Researcher: This site mixes aromatic side chains with acidic and basic ones, spread over strands, loops and a little helix. A binder has to cover the oily patches while leaving the charges a partner or access to water. The target is a DUF6497 family protein from an unclassified Ruegeria, possibly just one domain of it, and the binder is a nanobody, numbered sequentially along its chain rather than by an antibody scheme.

Target sequence: MFSALCSPGLAQSDAPLPVPSGQPVHLDDVLLDNNPGELWVRFRFIAPRIGGTVGRITYDVASKDMEHLCQILAVPYVAEHELQPARVVISLSDRPLEFGDVAPDATQFFEAYRLEQSRCIWEGL

Starting nanobody: QVQLVESGGGSVQPGESLRLSCQASGRDISDYAVAWYRQAPGKQRELVARIMDTGITNYGDSAWGRFTISRDNTRNTVYLQMTSLNVEDTAVYYCNGLILSLDTDPEEGIYWGRGTQVTVSS

Modelled complex:
Amino acid sequence: MFSALCSPGLAQSDAPLPVPSGQPVHLDDVLLDNNPGELWVRFRFIAPRIGGTVGRITYDVASKDMEHLCQILAVPYVAEHELQPARVVISLSDRPLEFGDVAPDATQFFEAYRLEQSRCIWEGL
Amino acid sequence: QVQLVESGGGSVQPGESLRLSCQASGRDISDYAVAWYRQAPGKQRELVARIMDTGITNYGDSAWGRFTISRDNTRNTVYLQMTSLNVEDTAVYYCNGLILSLDTDPEEGIYWGRGTQVTVSS
Repeated sequence: MFSALCSPGLAQSDAPLPVPSGQPVHLDDVLLDNNPGELWVRFRFIAPRIGGTVGRITYDVASKDMEHLCQILAVPYVAEHELQPARVVISLSDRPLEFGDVAPDATQFFEAYRLEQSRCIWEGL
Repeated sequence: QVQLVESGGGSVQPGESLRLSCQASGRDISDYAVAWYRQAPGKQRELVARIMDTGITNYGDSAWGRFTISRDNTRNTVYLQMTSLNVEDTAVYYCNGLILSLDTDPEEGIYWGRGTQVTVSS
């Protein structure tokens, strides 16, 4: 008797991910954005503590979490799926949002990286 | 071609205000997440403020509560209103645009302006 393996859907979003701040973060979705001649891969995370005002995770704290997520999750993901993105975008949202939603009360942080030799290089450098 | 041009920098005294402008040409600024970054001498560039095509804003820790980012699509311009300036705000301020649309037309997704100097000194 053999077991059927049932892989989860495109995003396995419920497992907590360790980040430097210790805030709860989980993966919500991965989008492959194929502009002509260039691939961007967007890793979209939920991080409830970046929202609100009292005790919130600030942008400067979260930016280190985003760089970490790029290195520990995005790099292995693109290697495993044989992707060669021109850019990796890491985003945090305090709540689930569809890409492009108008949500002026939501909090969303993001940064873009390029990958060089399995390292995330922040686009602003 | 796409260009981002900053203006409004200058010298002010502590406690004063300035408004920076980032005007886009070659493409509608509404297609971008537009951010202000700054770089003080000897430091890495850091986020000051961002406004997304969706209207979501965020601020770096140094700007929180003092600076306001806004967008005027009819003038193709993003503004940074800076109040309560102090000497630690002295830096070159850069406008950055990052495309968020799933547009099929080929073009580079990230643009940087050349910067505008802000100096706060007694």

Modeller: All the structures and effects here are computed predictions, and none has been confirmed by experiment. In the starting model, the nanobody meets the target with its three binding loops, CDR1 to CDR3, and with part of its framework. That design is the current lead until a candidate beats it.

Researcher: Describe how the candidate with S101R, in CDR3, binds compared with the current lead.

Modeller: It is predicted to bind about as well, so the replacement is not kept. The serine only grazes the target's D33 and N35. Arginine grazes the same residues and also the target's F99. A positive side chain near an aspartate could form a salt bridge, but none appears, and the extra length seems to buy nothing at this edge of the interface.

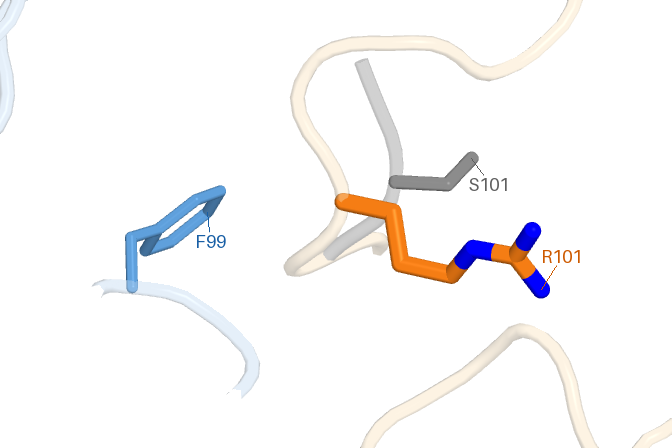
S101R beside the target's F99, with the old side chain in gray, the new one in orange and target residues in blue. Each close-up shows one of several predicted models, with close polar atoms joined by dashes; the discussion ignores those that don't recur across predictions.

Researcher: Up, down or flat: binding after L98F, also in CDR3?

Modeller: Up, in the prediction, and this candidate becomes the current lead. Leucine rests against the target's W40 and F110. Phenylalanine keeps both and reaches the target's V89 and A112 as well. These strand residues form a hydrophobic patch, and the larger, flat ring probably covers it more fully. Elsewhere, the backbone of the binder's D61 gains a hydrogen bond to the target's D60.

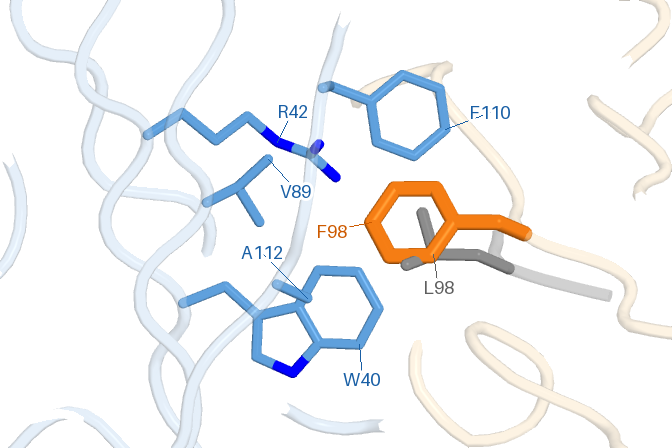
L98F with the target's W40, R42, V89, F110 and A112.

Researcher: Does A33L, in CDR1, make this binder stickier?

Modeller: No, it is predicted to be far less sticky, and alanine stays. Its methyl group sits against the target's F110. With leucine there is no reliable model of the complex, so I cannot describe new contacts. The binder's R50, M52 and F98 also lie against that ring, which suggests there is too little room for a bigger side chain, even a hydrophobic one.

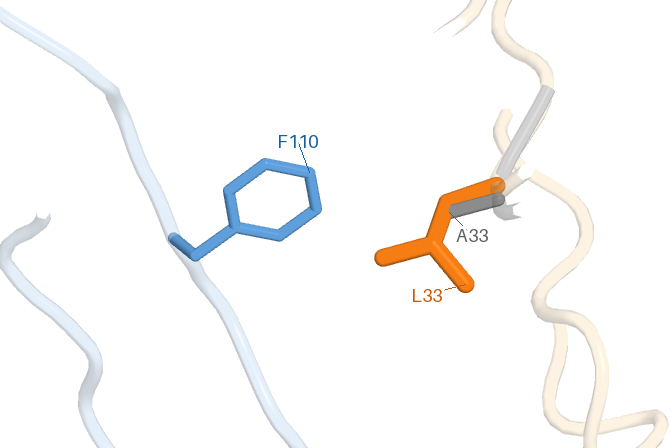
A33L next to the target's F110.

Researcher: Should the candidate with I99Q, in CDR3, be considered a downgrade from the current lead?

Modeller: No, it is essentially a lateral move in predicted binding, and it is not carried forward. Isoleucine makes only glancing contact with the target's W40 and R42. With glutamine, the residue forms a hydrogen bond to that arginine, though through its backbone rather than its new side chain. An exposed hydrogen bond often just replaces one to water, which may be why it adds so little.

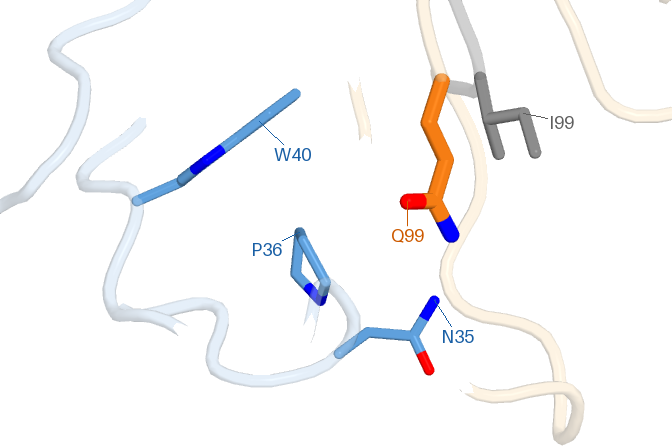
I99Q with the target's N35, P36 and W40.

Researcher: What's the verdict on F98N, in CDR3?

Modeller: Unfavorable, with much weaker predicted binding, so phenylalanine stays. Its ring spans the target's W40, V89, F110 and A112, whereas asparagine keeps only the contact with F110. A short, polar amide probably leaves much of the patch uncovered and gives up water without finding a hydrogen-bond partner.

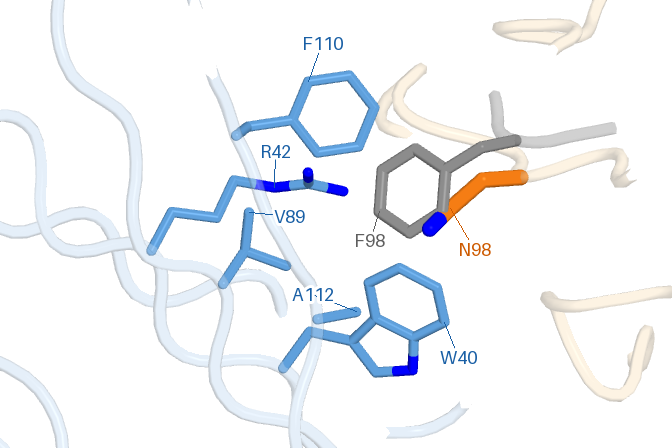
F98N with the target's W40, R42, V89, F110 and A112.

Researcher: Is binding better after T54V, in CDR2, or not?

Modeller: Not. It is predicted to be far worse, and threonine is retained. In the current lead the threonine lies against V102 in a target loop, and valine does the same, so the contacts do not explain the drop. The two side chains have nearly the same shape, with a methyl in place of the hydroxyl. That hydroxyl might support the binder's own loop or interact with water, but this is conjecture.

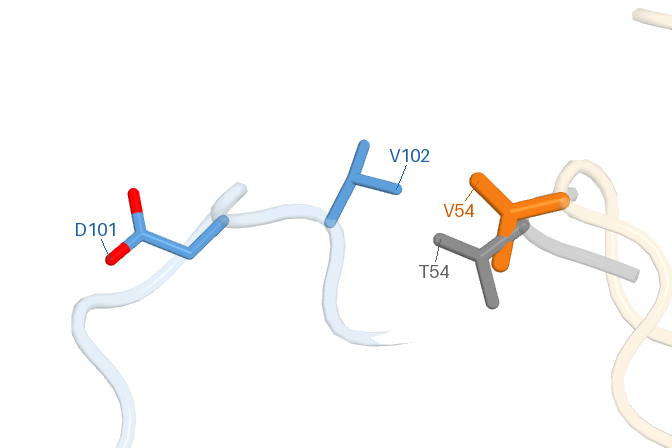
T54V beside the target's D101 and V102.

Researcher: How does the candidate with N58D, in CDR2, compare with the current lead?

Modeller: It is expected to bind far more weakly, and the replacement is dropped. Asparagine nestles against the target's Y59 and F109 and hydrogen-bonds to the backbone of the target's Q108. With aspartate, the prediction cannot place the binder with confidence. Aspartate is about the same size, but it lacks the amide's hydrogen-bond donor and carries a negative charge. Either change could be costly in a spot enclosed by aromatic rings and backbone.

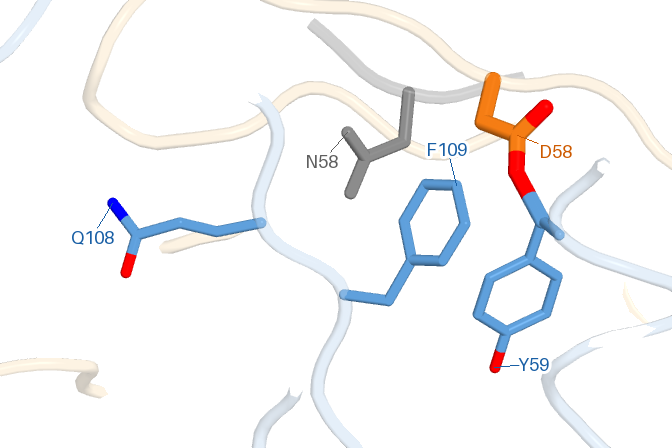
N58D with the target's Y59, Q108 and F109.

Researcher: And after T54I, in CDR2, is binding up, down or flat?

Modeller: Sharply down in the prediction, so the current lead stands. Threonine touches the target's V102, while the isoleucine candidate yields no trustworthy arrangement to inspect. Extra bulk could contribute, but valine fares badly without it. Both replacements trade the hydroxyl for hydrocarbon, so the simpler inference is that this position needs threonine's polar group.

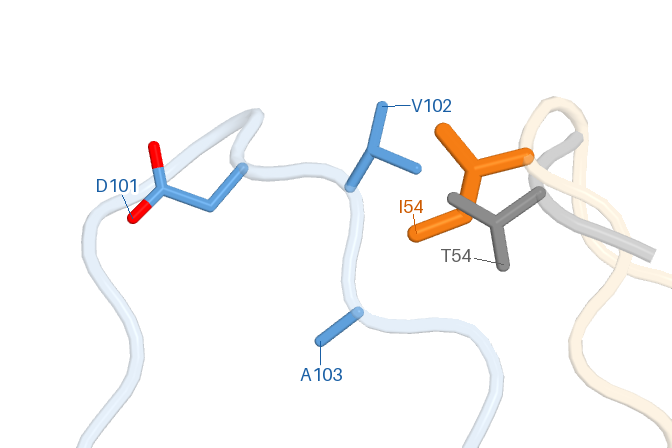
T54I near the target's D101, V102 and A103.

Researcher: Does I99P, in CDR3, make the binder stickier?

Modeller: Yes, it is predicted to be stickier, and this candidate, carrying both L98F and I99P, becomes the current lead. Isoleucine only brushes the target's W40 and R42, while proline packs properly against W40. The binder's P106 loses its contact with the target's P36, but the overall result is still a gain. Proline rings sit well against aromatic faces, and proline also restricts the backbone, which may steady the loop next to the binder's F98. Neither isoleucine nor glutamine offers that constraint.

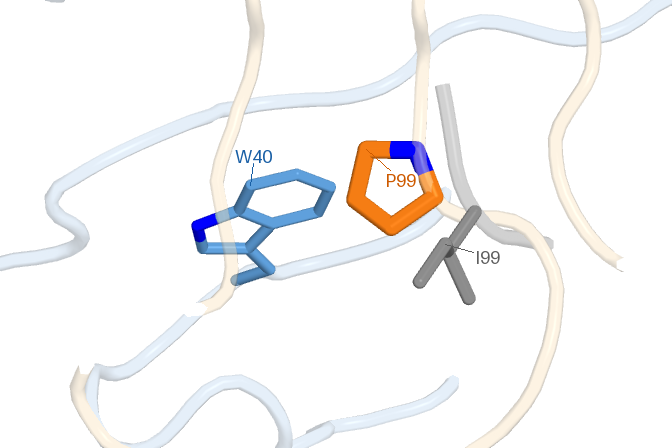
I99P beside the target's W40.

Researcher: Would you call I110E, in CDR3, a downgrade?

Modeller: Yes, a downgrade in predicted binding, so isoleucine stays. It lies against the target's W40, R87 and E123. Glutamate forms a salt bridge with R87 but gives up that packing. Two hydrogen bonds also disappear elsewhere, one from the binder's Y37 to the target's E111 and one from the binder's D61 to the backbone of the target's D60. The new charge pair apparently does not repay these losses, and the target's acidic E123 may be an awkward neighbor for it.

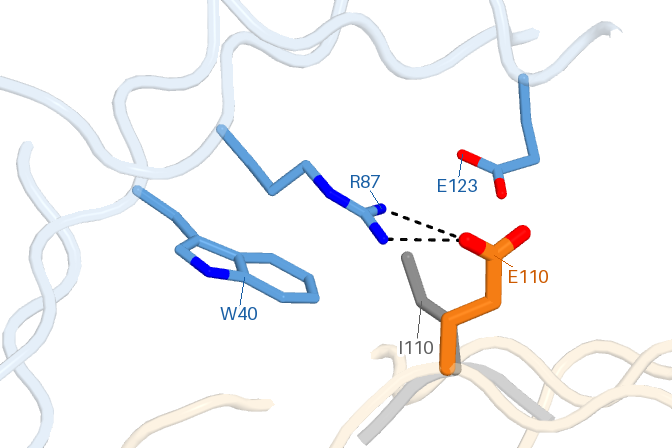
I110E with the target's W40, R87 and E123.

Researcher: What's the verdict on Y59N, in the binder's CDR2?

Modeller: Unfavorable, with weaker predicted binding, and it is not kept. The binder's tyrosine has only a faint contact with the target's Y59, which happens to share its number, and the same is true of asparagine. The direct contact therefore explains little. The nearby binder residue D61 does lose its hydrogen bond to the backbone of the target's D60, so the effect may be indirect, through a shift in this stretch of the nanobody.

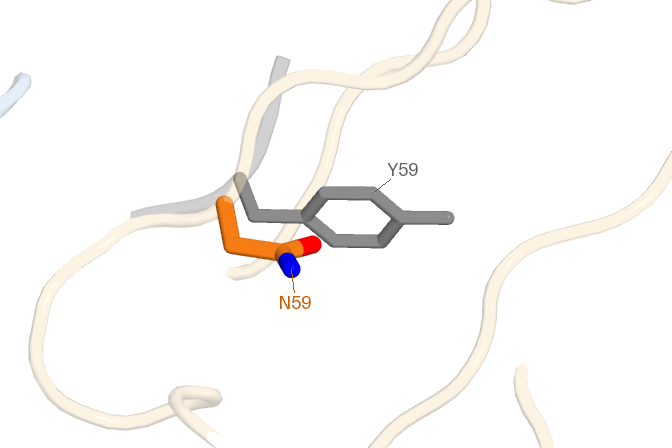
Y59N in the binder, with no target residue near enough to be drawn.

Researcher: Is binding better with Y59I at that same position, or not?

Modeller: Not better. Predicted binding is about unchanged, so tyrosine remains. Isoleucine skims the target's Y59 just as tyrosine does, which suggests that the aromatic ring is not essential. Tyrosine and isoleucine both have substantial nonpolar surface and suit extended backbone better than asparagine, so this position may serve mainly to keep the binder's own structure in place.

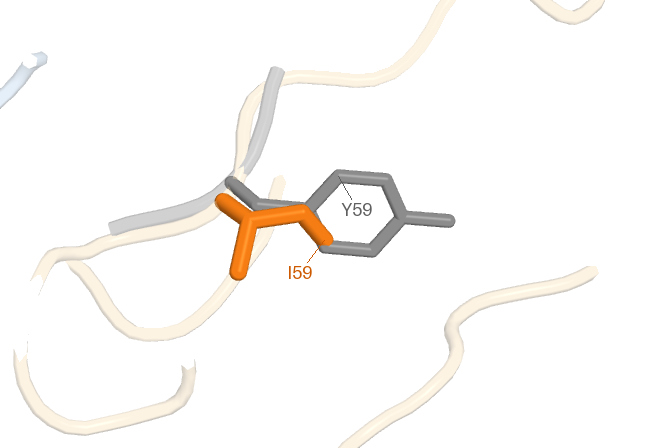
Y59I in the binder, again with no target residue within drawing range.

Researcher: Describe how the candidate with R50N, in CDR2, binds relative to the current lead.

Modeller: It is predicted to bind far more weakly, and arginine is retained. The arginine forms a salt bridge with the target's E111, hydrogen-bonds to the target's Y59 and to the backbone of its F110, and also packs against F110. With asparagine, no dependable bound structure emerges. Asparagine can make hydrogen bonds, but it is neutral and probably much too short to connect these partners.

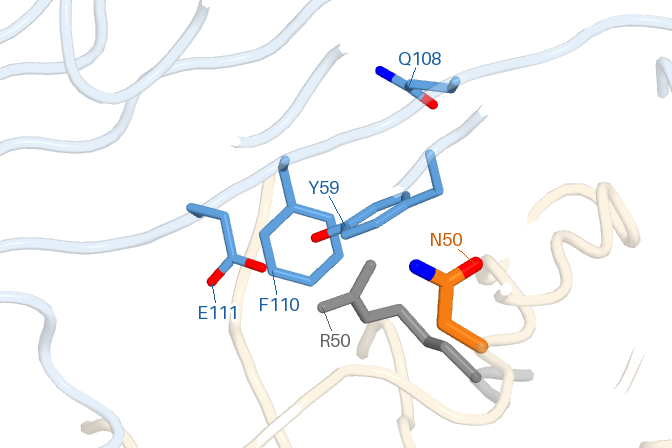
R50N with the target's Y59, Q108, F110 and E111.

Researcher: Up, down or flat for R50I?

Modeller: Far down, as predicted binding goes, so the current lead is unchanged. Again the complex is too uncertain to give new contacts. Isoleucine might supply some packing against the target's F110, but its side chain cannot replace the salt bridge or either hydrogen bond. With a polar and a nonpolar substitute both faring badly, the position seems to need arginine's combination of reach, charge and hydrogen-bond donors.

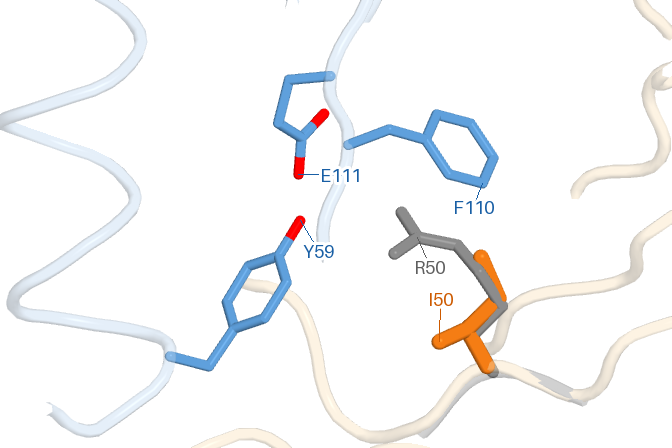
R50I overlaid on the current lead's pose, with the target's Y59, F110 and E111.

Researcher: Does F98Y, in CDR3, make the binder stickier?

Modeller: No, it is predicted to be much less sticky, and phenylalanine stays. Tyrosine keeps the contacts with the target's W40 and F110 and adds a hydrogen bond to the target's R42, but it no longer packs against V89 or A112. The binder's I110 also loses its contact with the target's R87, and the binder's D61 loses its hydrogen bond to the backbone of the target's D60. Accommodating the hydroxyl probably displaces the ring from the hydrophobic patch, at a cost that one hydrogen bond does not cover.

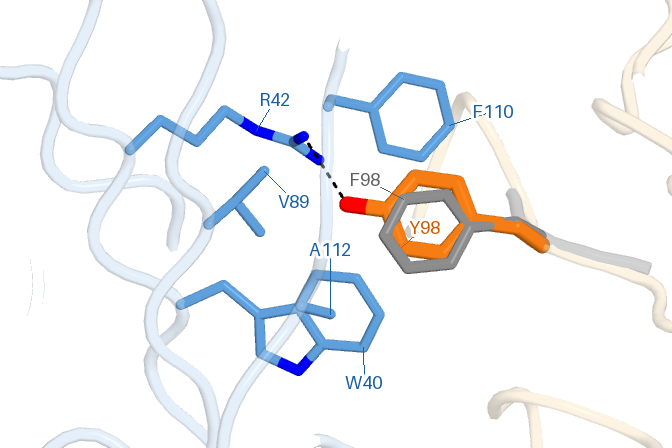
F98Y with the target's W40, R42, V89, F110 and A112.

Researcher: Which design comes out best overall?

Modeller: The one carrying L98F and I99P, adjacent replacements in CDR3 that each improve predicted binding when introduced. It is expected to bind far better than the starting nanobody, and its interface is modelled with confidence.

Final nanobody: QVQLVESGGGSVQPGESLRLSCQASGRDISDYAVAWYRQAPGKQRELVARIMDTGITNYGDSAWGRFTISRDNTRNTVYLQMTSLNVEDTAVYYCNGFPLSLDTDPEEGIYWGRGTQVTVSS

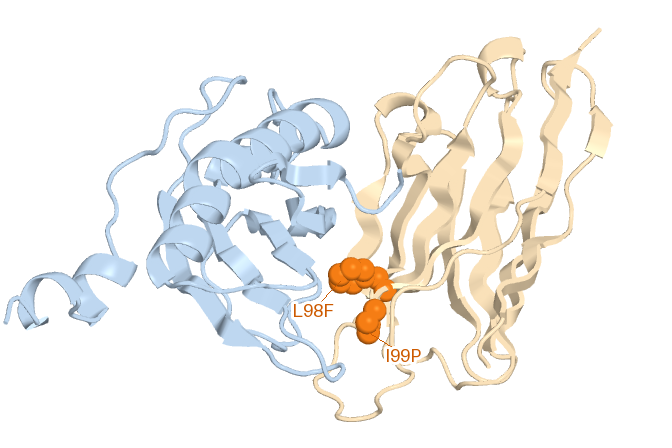
The whole final complex, with the target in pale blue, the binder in pale orange and the side chains that differ from the start as orange spheres.

Researcher: So what does this target want from a binder?

Modeller: The predictions favor close hydrophobic coverage of the target's W40, V89, F110 and A112. On the binder, that means phenylalanine at 98, proline at 99 and isoleucine at 110, with a small alanine at 33. They also favor a precise polar arrangement in CDR2: arginine at 50 to pair with the target's E111, neutral asparagine at 58 to bond to the target's backbone, and threonine at 54, whose role is less clear.

Binder position 59 accepts tyrosine or isoleucine better than asparagine, and arginine at 101 changes little. The binder's framework adds contacts, with Y37 and R45 against the target's W122 and L47 against the target's Y59, though no candidate tests them.

The predictions argue against bulk at binder position 33, polar groups at 98, purely hydrocarbon side chains at 54, a negative charge at 58 and shorter, uncharged residues at 50. They also argue against trading established packing for a single new hydrogen bond or salt bridge.